Biochemist: The target is U6 snRNA-associated Sm-like protein LSm5: MATSTTDTNPSQLLPLELVDKCIGSRIHIVMKSDKEIVGTLLGFDDFVNMVLEDVVEFELTAEGRRVTKLDQILLNGNNITMLIPGSEGPEV

The starting nanobody is: QLQLVESGGGLVQAGGSLRLSCTASGSTALMGWFRQGPGKEREFVAVIFVERGRTYYVDSVKGRFTISRDNAKNTLYLQMNSLKSEDTAVYYCAAAASLYSSNWYWGKGTRVTVSS

This is the structural model for those sequences.
């Protein structure tokens, strides 16, 4: 019968199309740590490493939520748990 | 101690072209160009992920500007075509040395003036 022509790792490329739709928009990122990041997505690579600008970082501490502003950040894709498209993020 | 040195700025007539260069003194995970026009905040122009060469641009320069990198020379380029007066700015080379970095390195900038 017909030849099977499949790439051995096609599934790892499919989520990138969803991230691509977020380029230029505010995105909310939940990290494996106690940190959440909201920023404008400038771009990402095949490993979902992401560059963001106009960043607000939220960190839950024993004293409450800490908010830090950053002009730019490069995130390692391995540290990301969840991506939430949109501009809202957690309430401050 | 990553150092970034830009060059290639100057005065050009609208519709003209310039190529900016930026040489990095060490390895980088991401490089890009930002610009600051008169009376404006610094804005993103273009970025390149060093390992796989993936690029992204602000909408206002798509189709006119091309970011690229010469890995052998550790040099970042910005080819700017069809220049408009609104492209007048100081252009800054920027880099993140490693993944998961909020510590960014910046060049001194190179001025581009587009006359009408």
């Amino acid at each position: 019968m017909a030849t099977s022509t499949t790439d051995t790792n096609p599934s790892q490329l499919l989520p990138l199309e969803l991230v691509d739709k977020c380029i230029g928009s505010r995105i909310h990122i939940v990290m494996k740590s106690d940190k959440e990041i909201v920023g404008t997505l400038l771009g990402f690579d095949d490993f979902v490493n992401m560059v963001l600008e106009d960043v607000v970082e939220f960190e839950l501490t024993a004293e409450g939520r800490r908010v830090t502003k950053l002009d730019q950040i490069l995130l390692n894709g391995n540290n990301i748990t969840m991506l939430i498209p949109g501009s809202e993020g957690p309430e401050v | 101690q990553l150092q970034l040195v830009e060059s290639g700025g100057g005065l050009v007539q609208a519709g003209g072209s310039l190529r900016l260069s930026c040489t990095a003194s060490g390895s980088t995970a991401l490089m890009g160009w930002f610009r600051q026009g008169p009376g404006k905040e610094r804005e993103f122009v273009a970025v390149i992920f060093v390992e796989r060469g993936r690029t992204y641009y602000v909408d206002s320069v798509k189709g006119r500007f091309t970011i690229s990198r010469d890995n052998a020379k550790n040099t970042l380029y910005l080819q700017m075509n069809s220049l408009k007066s609104e492209d007048t700015a100081v252009y800054y080379c920027a880099a993140a040395a490693s993944l998961y970095s909020s510590n960014w390195y910046w060049g001194k900038g190179t001025r581009v003036t587009v006359s009408s």

Structural biologist: Every structure and binding effect we discuss is computed, not measured.

Biochemist: Numbering sequentially along each chain, the first design changes the nanobody's Y to K at position 56, L to H at 99, S to Q at 102 and W to K at 104. What happens?

Structural biologist: It is expected to be a much weaker binder. In the parent, Y56 lies against target I23, L42, G43 and F44, and W104 against target V51 and Q72. Lysines probably suit these largely nonpolar surfaces poorly, though the design has no reliable pose to confirm that.

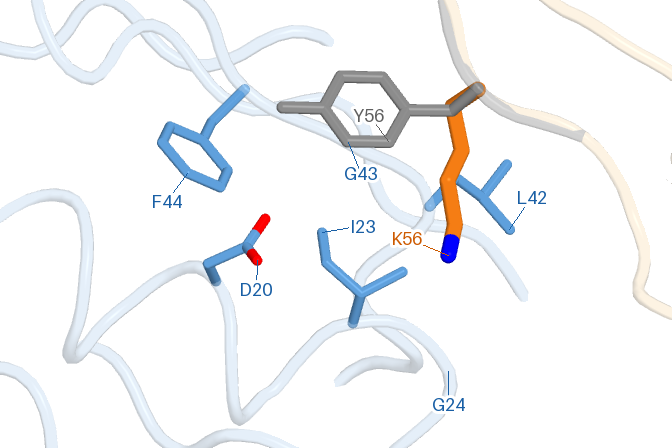
Y to K at position 56, overlaid on the parent's pose near target I23, L42 and F44, with the old side chain gray, the new orange and target residues blue. Throughout, dashed lines are the polar contacts of just the one model drawn; the discussion ignores those that don't recur across predictions.

Biochemist: What about S to I at position 102, N to Y at 103 and W to L at 104?

Structural biologist: Computed binding goes down sharply. The parent's S102 touches target L70 and I73, while its N103 has no stable partner. Enlarging both while shrinking W104 may spoil the loop's fit in this parent, but the new arrangement is uncertain.

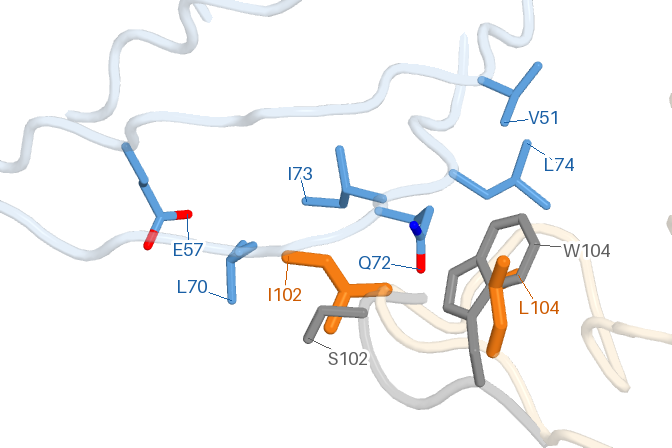
S to I at position 102 and W to L at 104, overlaid on the parent's pose near target V51, L70 and I73.

Biochemist: And L to I at position 30, R to S at 54, S to D at 98 and S to M at 101?

Structural biologist: A large predicted loss, with no dependable placement. Serine cannot keep R54's salt bridge to target D46, and aspartate puts a charge where S98 grazes target L74. Either could contribute.

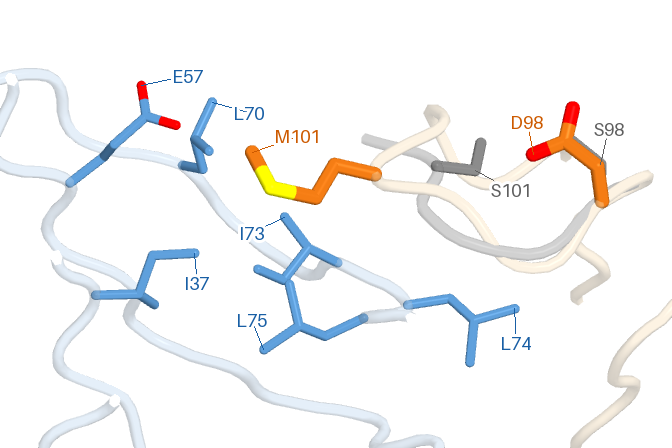
S to M at position 101 and S to D at 98, with target I73, L74 and L75.

Biochemist: Next is F to Y at position 49, E to A at 51, Y to Q at 56 and Y to F at 100.

Structural biologist: That is far inferior by the score. The parent's F49 nestles against target G43 through D45, N49 and V51, where an added hydroxyl may not fit. Phenylalanine also lacks the hydroxyl that Y100 offers target K35. The new contacts are unresolved.

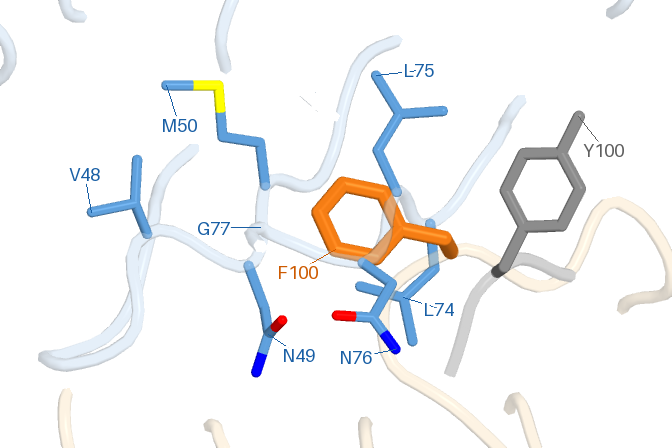
Y to F at position 100, overlaid on the parent's pose near target L74, L75 and N76.

Biochemist: How about F to H at position 49, Y to L at 56 and W to Y at 104?

Structural biologist: These edits are predicted to impair binding severely. Three aromatics covering the target's strands around G43, V51 and Q72 become smaller or more polar. Lost packing is plausible, although no trustworthy pose emerges.

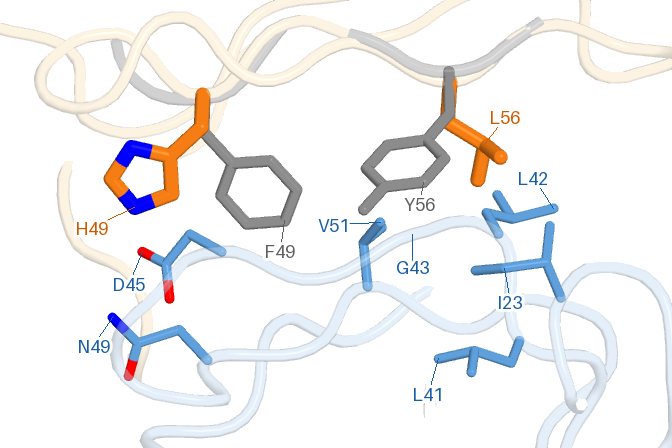
Y to L at position 56 and F to H at 49, overlaid on the parent's pose near target L42, G43 and V51.

Biochemist: What of R to N at position 52, Y to V at 100, S to F at 101 and W to I at 104?

Structural biologist: Computed binding falls steeply, and the nanobody's placement is unclear. Asparagine gives up R52's salt bridge to target D46. The parent's Y100 and S101 also pair backbone to backbone with target L74, which differently shaped side chains might disturb.

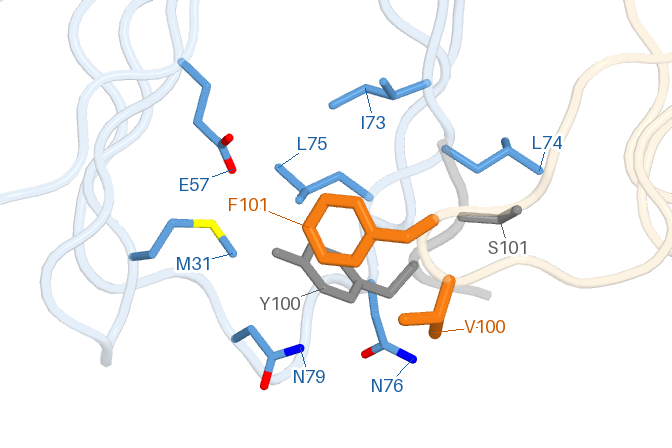
Y to V at position 100 and S to F at 101, with target I73, L74 and L75.

Biochemist: Then V to W at position 47, F to L at 49, R to S at 52 and Y to F at 56?

Structural biologist: That is expected to be a far weaker binder. The parent's V47 only brushes target V51, but tryptophan may be too large there. F49's ring and R52's charge also disappear. Without a credible pose, these remain possible causes.

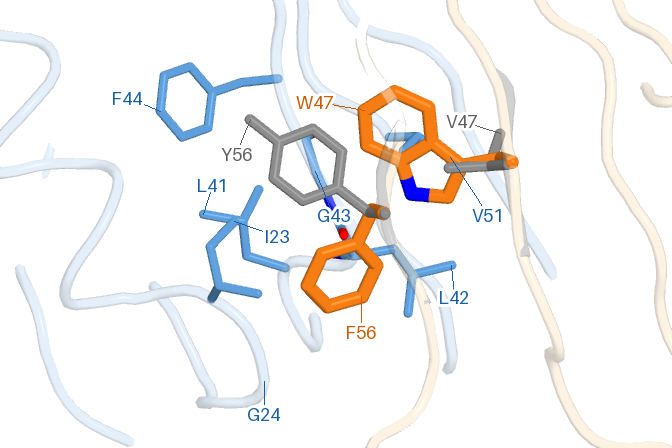
Y to F at position 56 and V to W at 47, overlaid on the parent's pose near target I23, F44 and V51.

Biochemist: What follows from L to Y at position 99, S to V at 101 and W to Y at 104?

Structural biologist: A predicted loss. The parent's L99 fits against target N49, L74 and N76. A rigid ring may fit less well there, and tyrosine at 104 offers less surface than tryptophan, but the resulting geometry is uncertain.

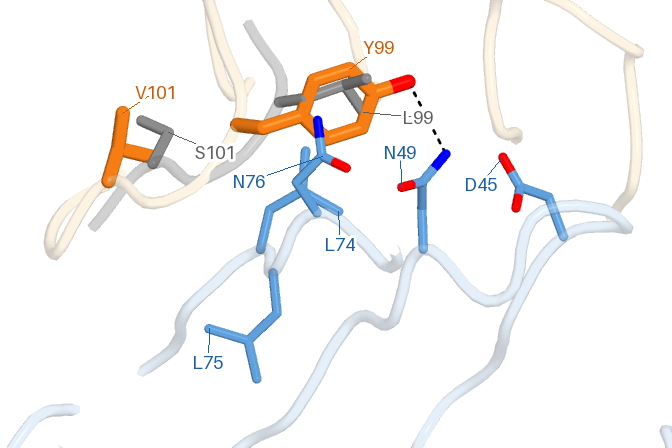
L to Y at position 99 and S to V at 101, with target N49, L74 and N76.

Biochemist: Consider F to L at position 49, R to Y at 54, L to R at 99 and Y to E at 100.

Structural biologist: By the score, it is greatly inferior, and it has no settled pose. R54's salt bridge to target D46 is no longer possible, and charges replace residues that rest on target L74 and L75. Burying those charges could be costly.

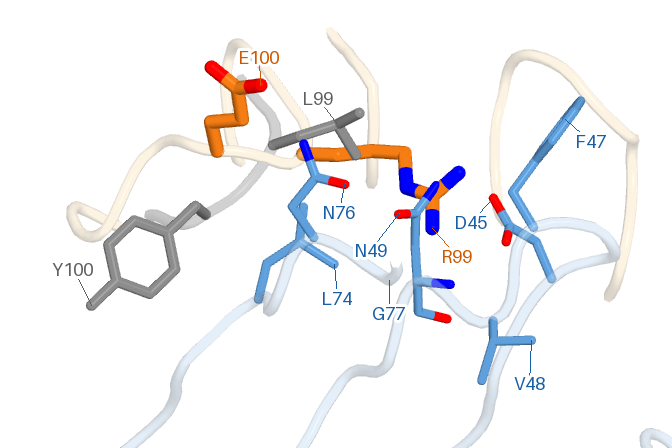
Y to E at position 100 and L to R at 99, overlaid on the parent's pose near target N49, L74 and N76.

Biochemist: And R to K at position 52, S to Y at 98 and W to Y at 104?

Structural biologist: The predicted loss is large. Lysine keeps the charge that pairs with target D46, though with a different reach, while binder position 98 gains bulk near target L74 and 104 loses some. No reliable structure shows which matters.

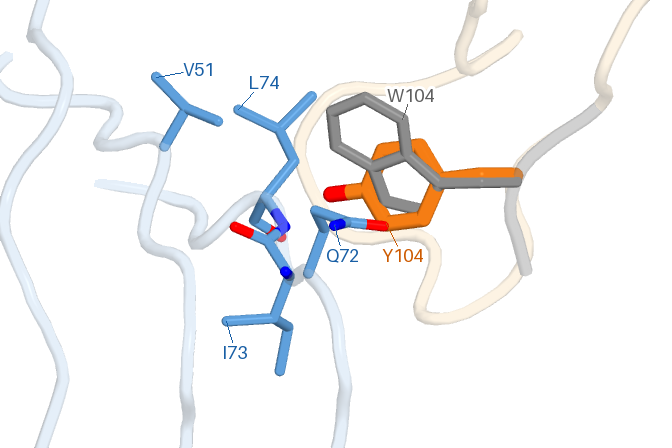
W to Y at position 104, overlaid on the parent's pose near target V51 and Q72.

Biochemist: What about F to H at position 49, E to F at 51 and Y to W at 56?

Structural biologist: Computed binding drops a long way, so the starting nanobody remains the parent. Its Y56 hydrogen bonds to the backbone of target F44, which tryptophan may not reproduce, and histidine makes position 49 more polar. The design's own contacts cannot be assigned confidently.

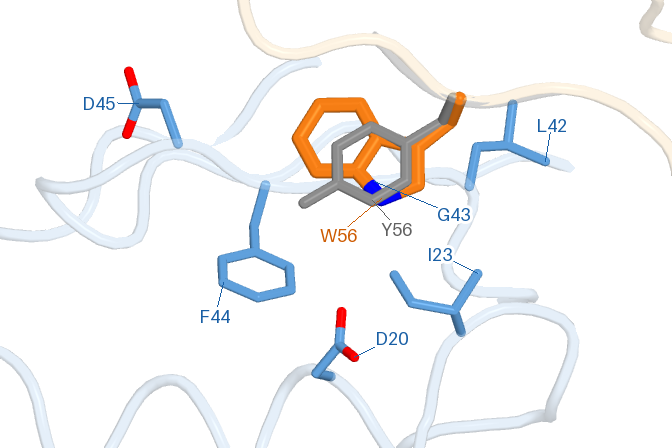
Y to W at position 56, overlaid on the parent's pose near target I23, L42 and F44.

Biochemist: Next is R to Q at position 54, A to V at 96 and Y to R at 100.

Structural biologist: That is a predicted gain, and it becomes the parent. Q54 trades the salt bridge with target D46 for a hydrogen bond and rests against target D45. V96 keeps alanine's contact with target L74, with more nonpolar surface to offer, and W104 now reaches target I73.

However, R100 has no stable partner, giving up tyrosine's contacts with target K35, L74 and L75, and S101 loses its backbone bond to target L74. The contacts alone do not explain the net gain.

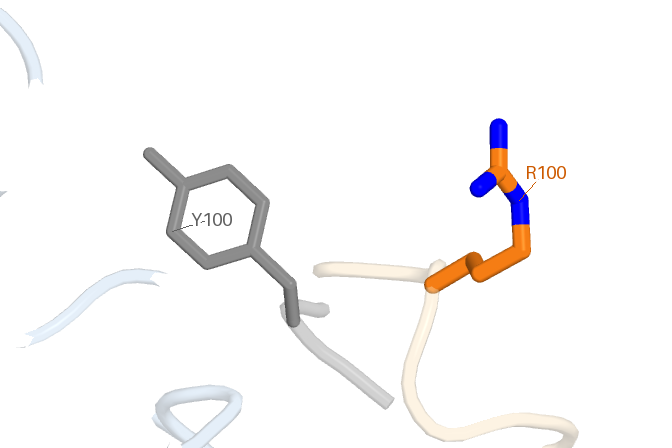
Y to R at position 100, with the earlier binder overlaid on the new pose and no target residue close enough to draw.

Biochemist: From that parent, what about L to H at position 30, S to I at 102, N to Y at 103 and W to L at 104?

Structural biologist: It is expected to be a stronger binder, and all four edits carry forward. The pose shifts. H30 keeps leucine's contact with target L74, leaves V51 for N49 and hydrogen bonds to N76. Two previously unengaged positions join in: I102 meets the nonpolar target I73 and L75, while Y103 lies against target L70 and hydrogen bonds to K35 and E57. L104 covers target Q72 through L74, giving up tryptophan's contact with V51 and its bond to the Q72 backbone. Binder R42 also gains a salt bridge to target D71.

The same three loop edits give a large predicted loss in the starting nanobody, so their value apparently depends on H30, the inherited edits, or both.

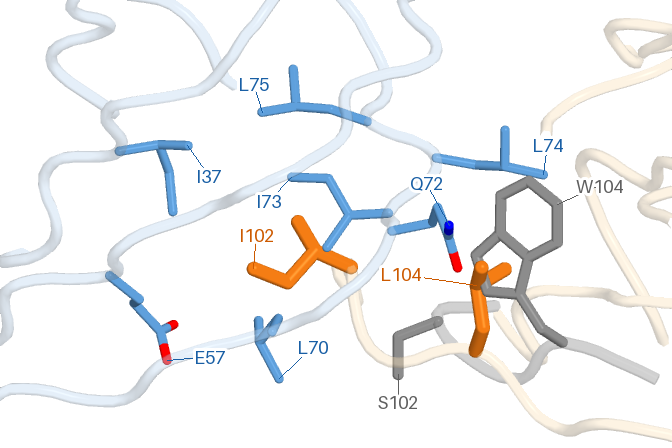
W to L at position 104 and S to I at 102, with target Q72, I73, L74 and L75.

Biochemist: How about F to Y at position 49, E to R at 51, L to I at 99 and L to Q at 104?

Structural biologist: They are predicted to impair binding greatly, leaving no convincing pose. The parent's E51 sits near the like charge of target D45, but also hydrogen bonds to target N49 and N76, so reversing its charge may cost more than it relieves. Glutamine at 104 may also suit target I73 and L74 less well than leucine.

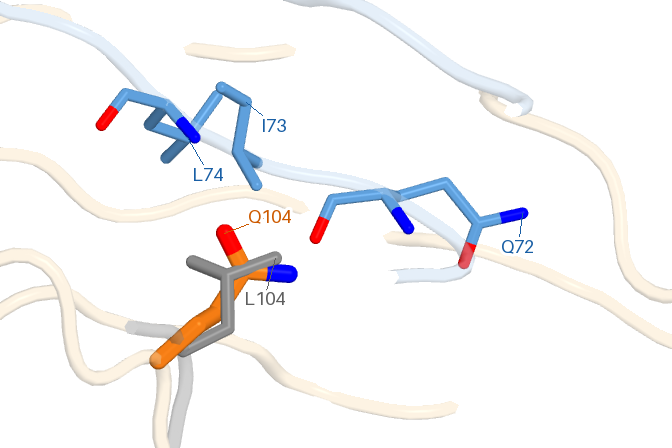
L to Q at position 104, overlaid on the parent's pose near target Q72, I73 and L74.

Biochemist: What happens with H to L at position 30, Q to R at 54 and I to S at 102, all starting residues?

Structural biologist: Computed binding goes down heavily. Leucine cannot make H30's hydrogen bond to target N76, and serine offers little to replace I102 against target I73 and L75. The shifted pose may depend on these residues, but the new placement is uncertain and no edit is isolated.

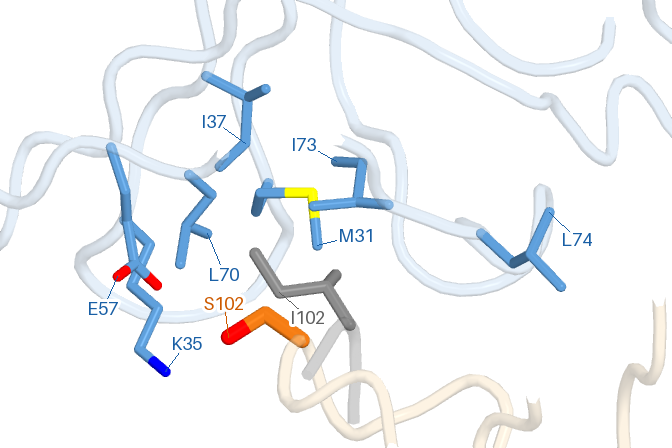
I to S at position 102, overlaid on the parent's pose near target I37, I73 and L74.

Biochemist: And Y to A at position 56, S to T at 101, I to M at 102 and L to G at 104?

Structural biologist: That is far inferior to the parent by the score. A56 loses tyrosine's contacts with target L42 and G43. M102 moves from target I73 and L75 to M31, K35 and N79, and both it and T101 bond to target N76. G104 exchanges leucine's packing for a backbone bond with target L74. The new hydrogen bonds apparently cannot make up for the lost packing.

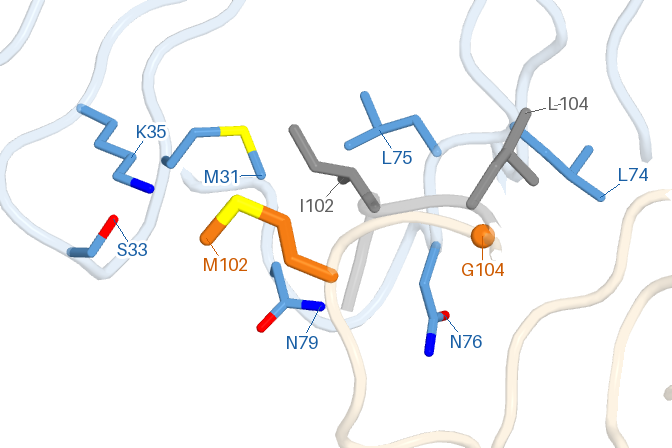
I to M at position 102 and L to G at 104, with the earlier binder overlaid on the new pose near target M31, L74 and N76.

Biochemist: Then Y to I at position 56, R to Q at 100, I to L at 102 and Y to F at 103?

Structural biologist: Computed binding is about unchanged, and the parent stays. I56 touches target F44 instead of L42 and G43, while Q100, like arginine, only grazes target N79. F103 loses tyrosine's contacts, including the bonds to target K35 and E57. L102 keeps target L75 and exchanges I73 for M31 and I37, which may compensate.

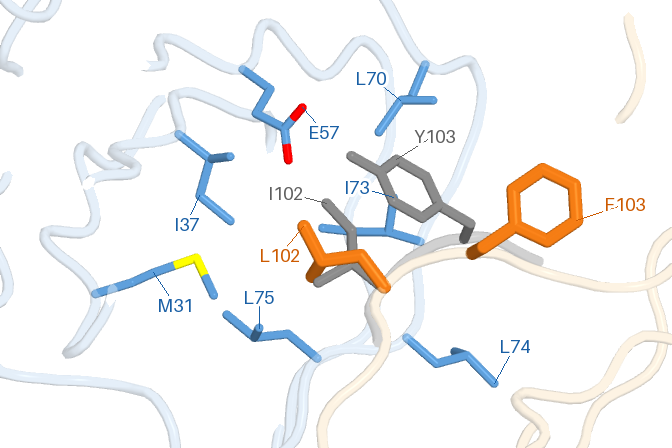
I to L at position 102 and Y to F at 103, with target M31, I37, E57 and L75.

Biochemist: What of Y to F at position 56, R to N at 100, S to R at 101 and L to R at 104?

Structural biologist: A large predicted loss. The parent's L104 lies on target Q72, I73 and L74, and its S101 skims that same L74. Two arginines probably suit this mostly nonpolar strand poorly, though there is no firm pose to check.

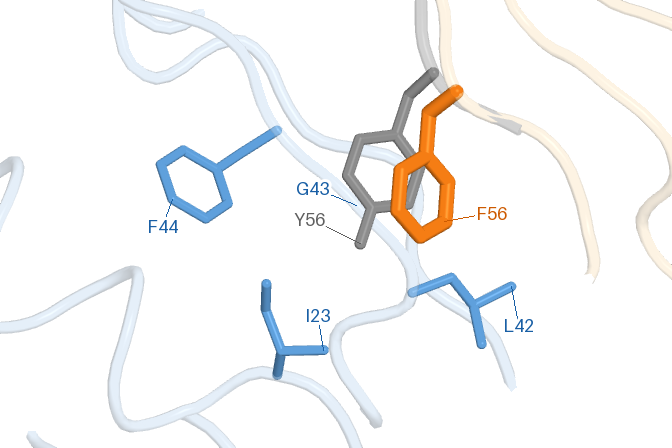
Y to F at position 56, with target I23, L42, G43 and F44.

Biochemist: Which design is best overall?

Structural biologist: The one carrying Q54, V96 and R100, followed by H30, I102, Y103 and L104. It is expected to be a much stronger binder than the start, and its interface is predicted with confidence.

Its sequence is: QLQLVESGGGLVQAGGSLRLSCTASGSTAHMGWFRQGPGKEREFVAVIFVERGQTYYVDSVKGRFTISRDNAKNTLYLQMNSLKSEDTAVYYCAAVASLRSIYLYWGKGTRVTVSS

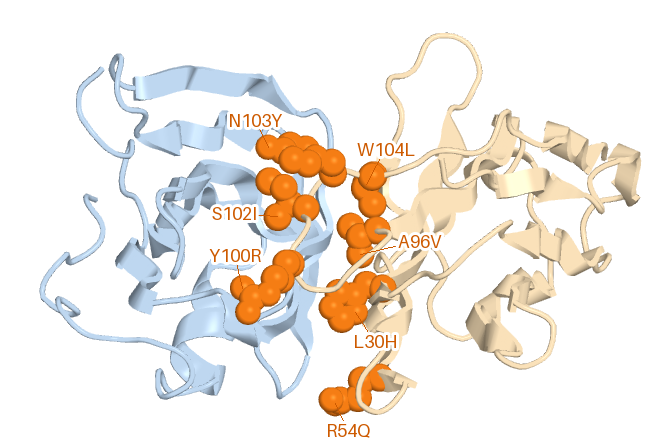
The final complex, with the target pale blue, the binder pale orange and side chains that differ from the start as orange spheres.

Biochemist: So what does this target want from a binder?

Structural biologist: The predictions favor nonpolar cover for its strands. Binder I102 and L104 supply that along target Q72 through L75, with leucine apparently tolerated at 102. Binder F49 and Y56 cover the region from target L42 to M50. Every design replacing F49 is a predicted loss, whereas isoleucine at 56 appears tolerable in one combination.

Around that core, they favor polar partners: binder H30 for target N76, Q54 for target D46, E51 for target N49 and N76, and R42 for target D71. Binder Y103 bonds to target K35 and E57, though it seems less essential.

They disfavor designs that put charged or small polar side chains on the core, or strip positions 56 and 104 to alanine and glycine. Because the edits come in groups, these preferences are inferences, and each is best judged alongside its neighbors and the pose they share.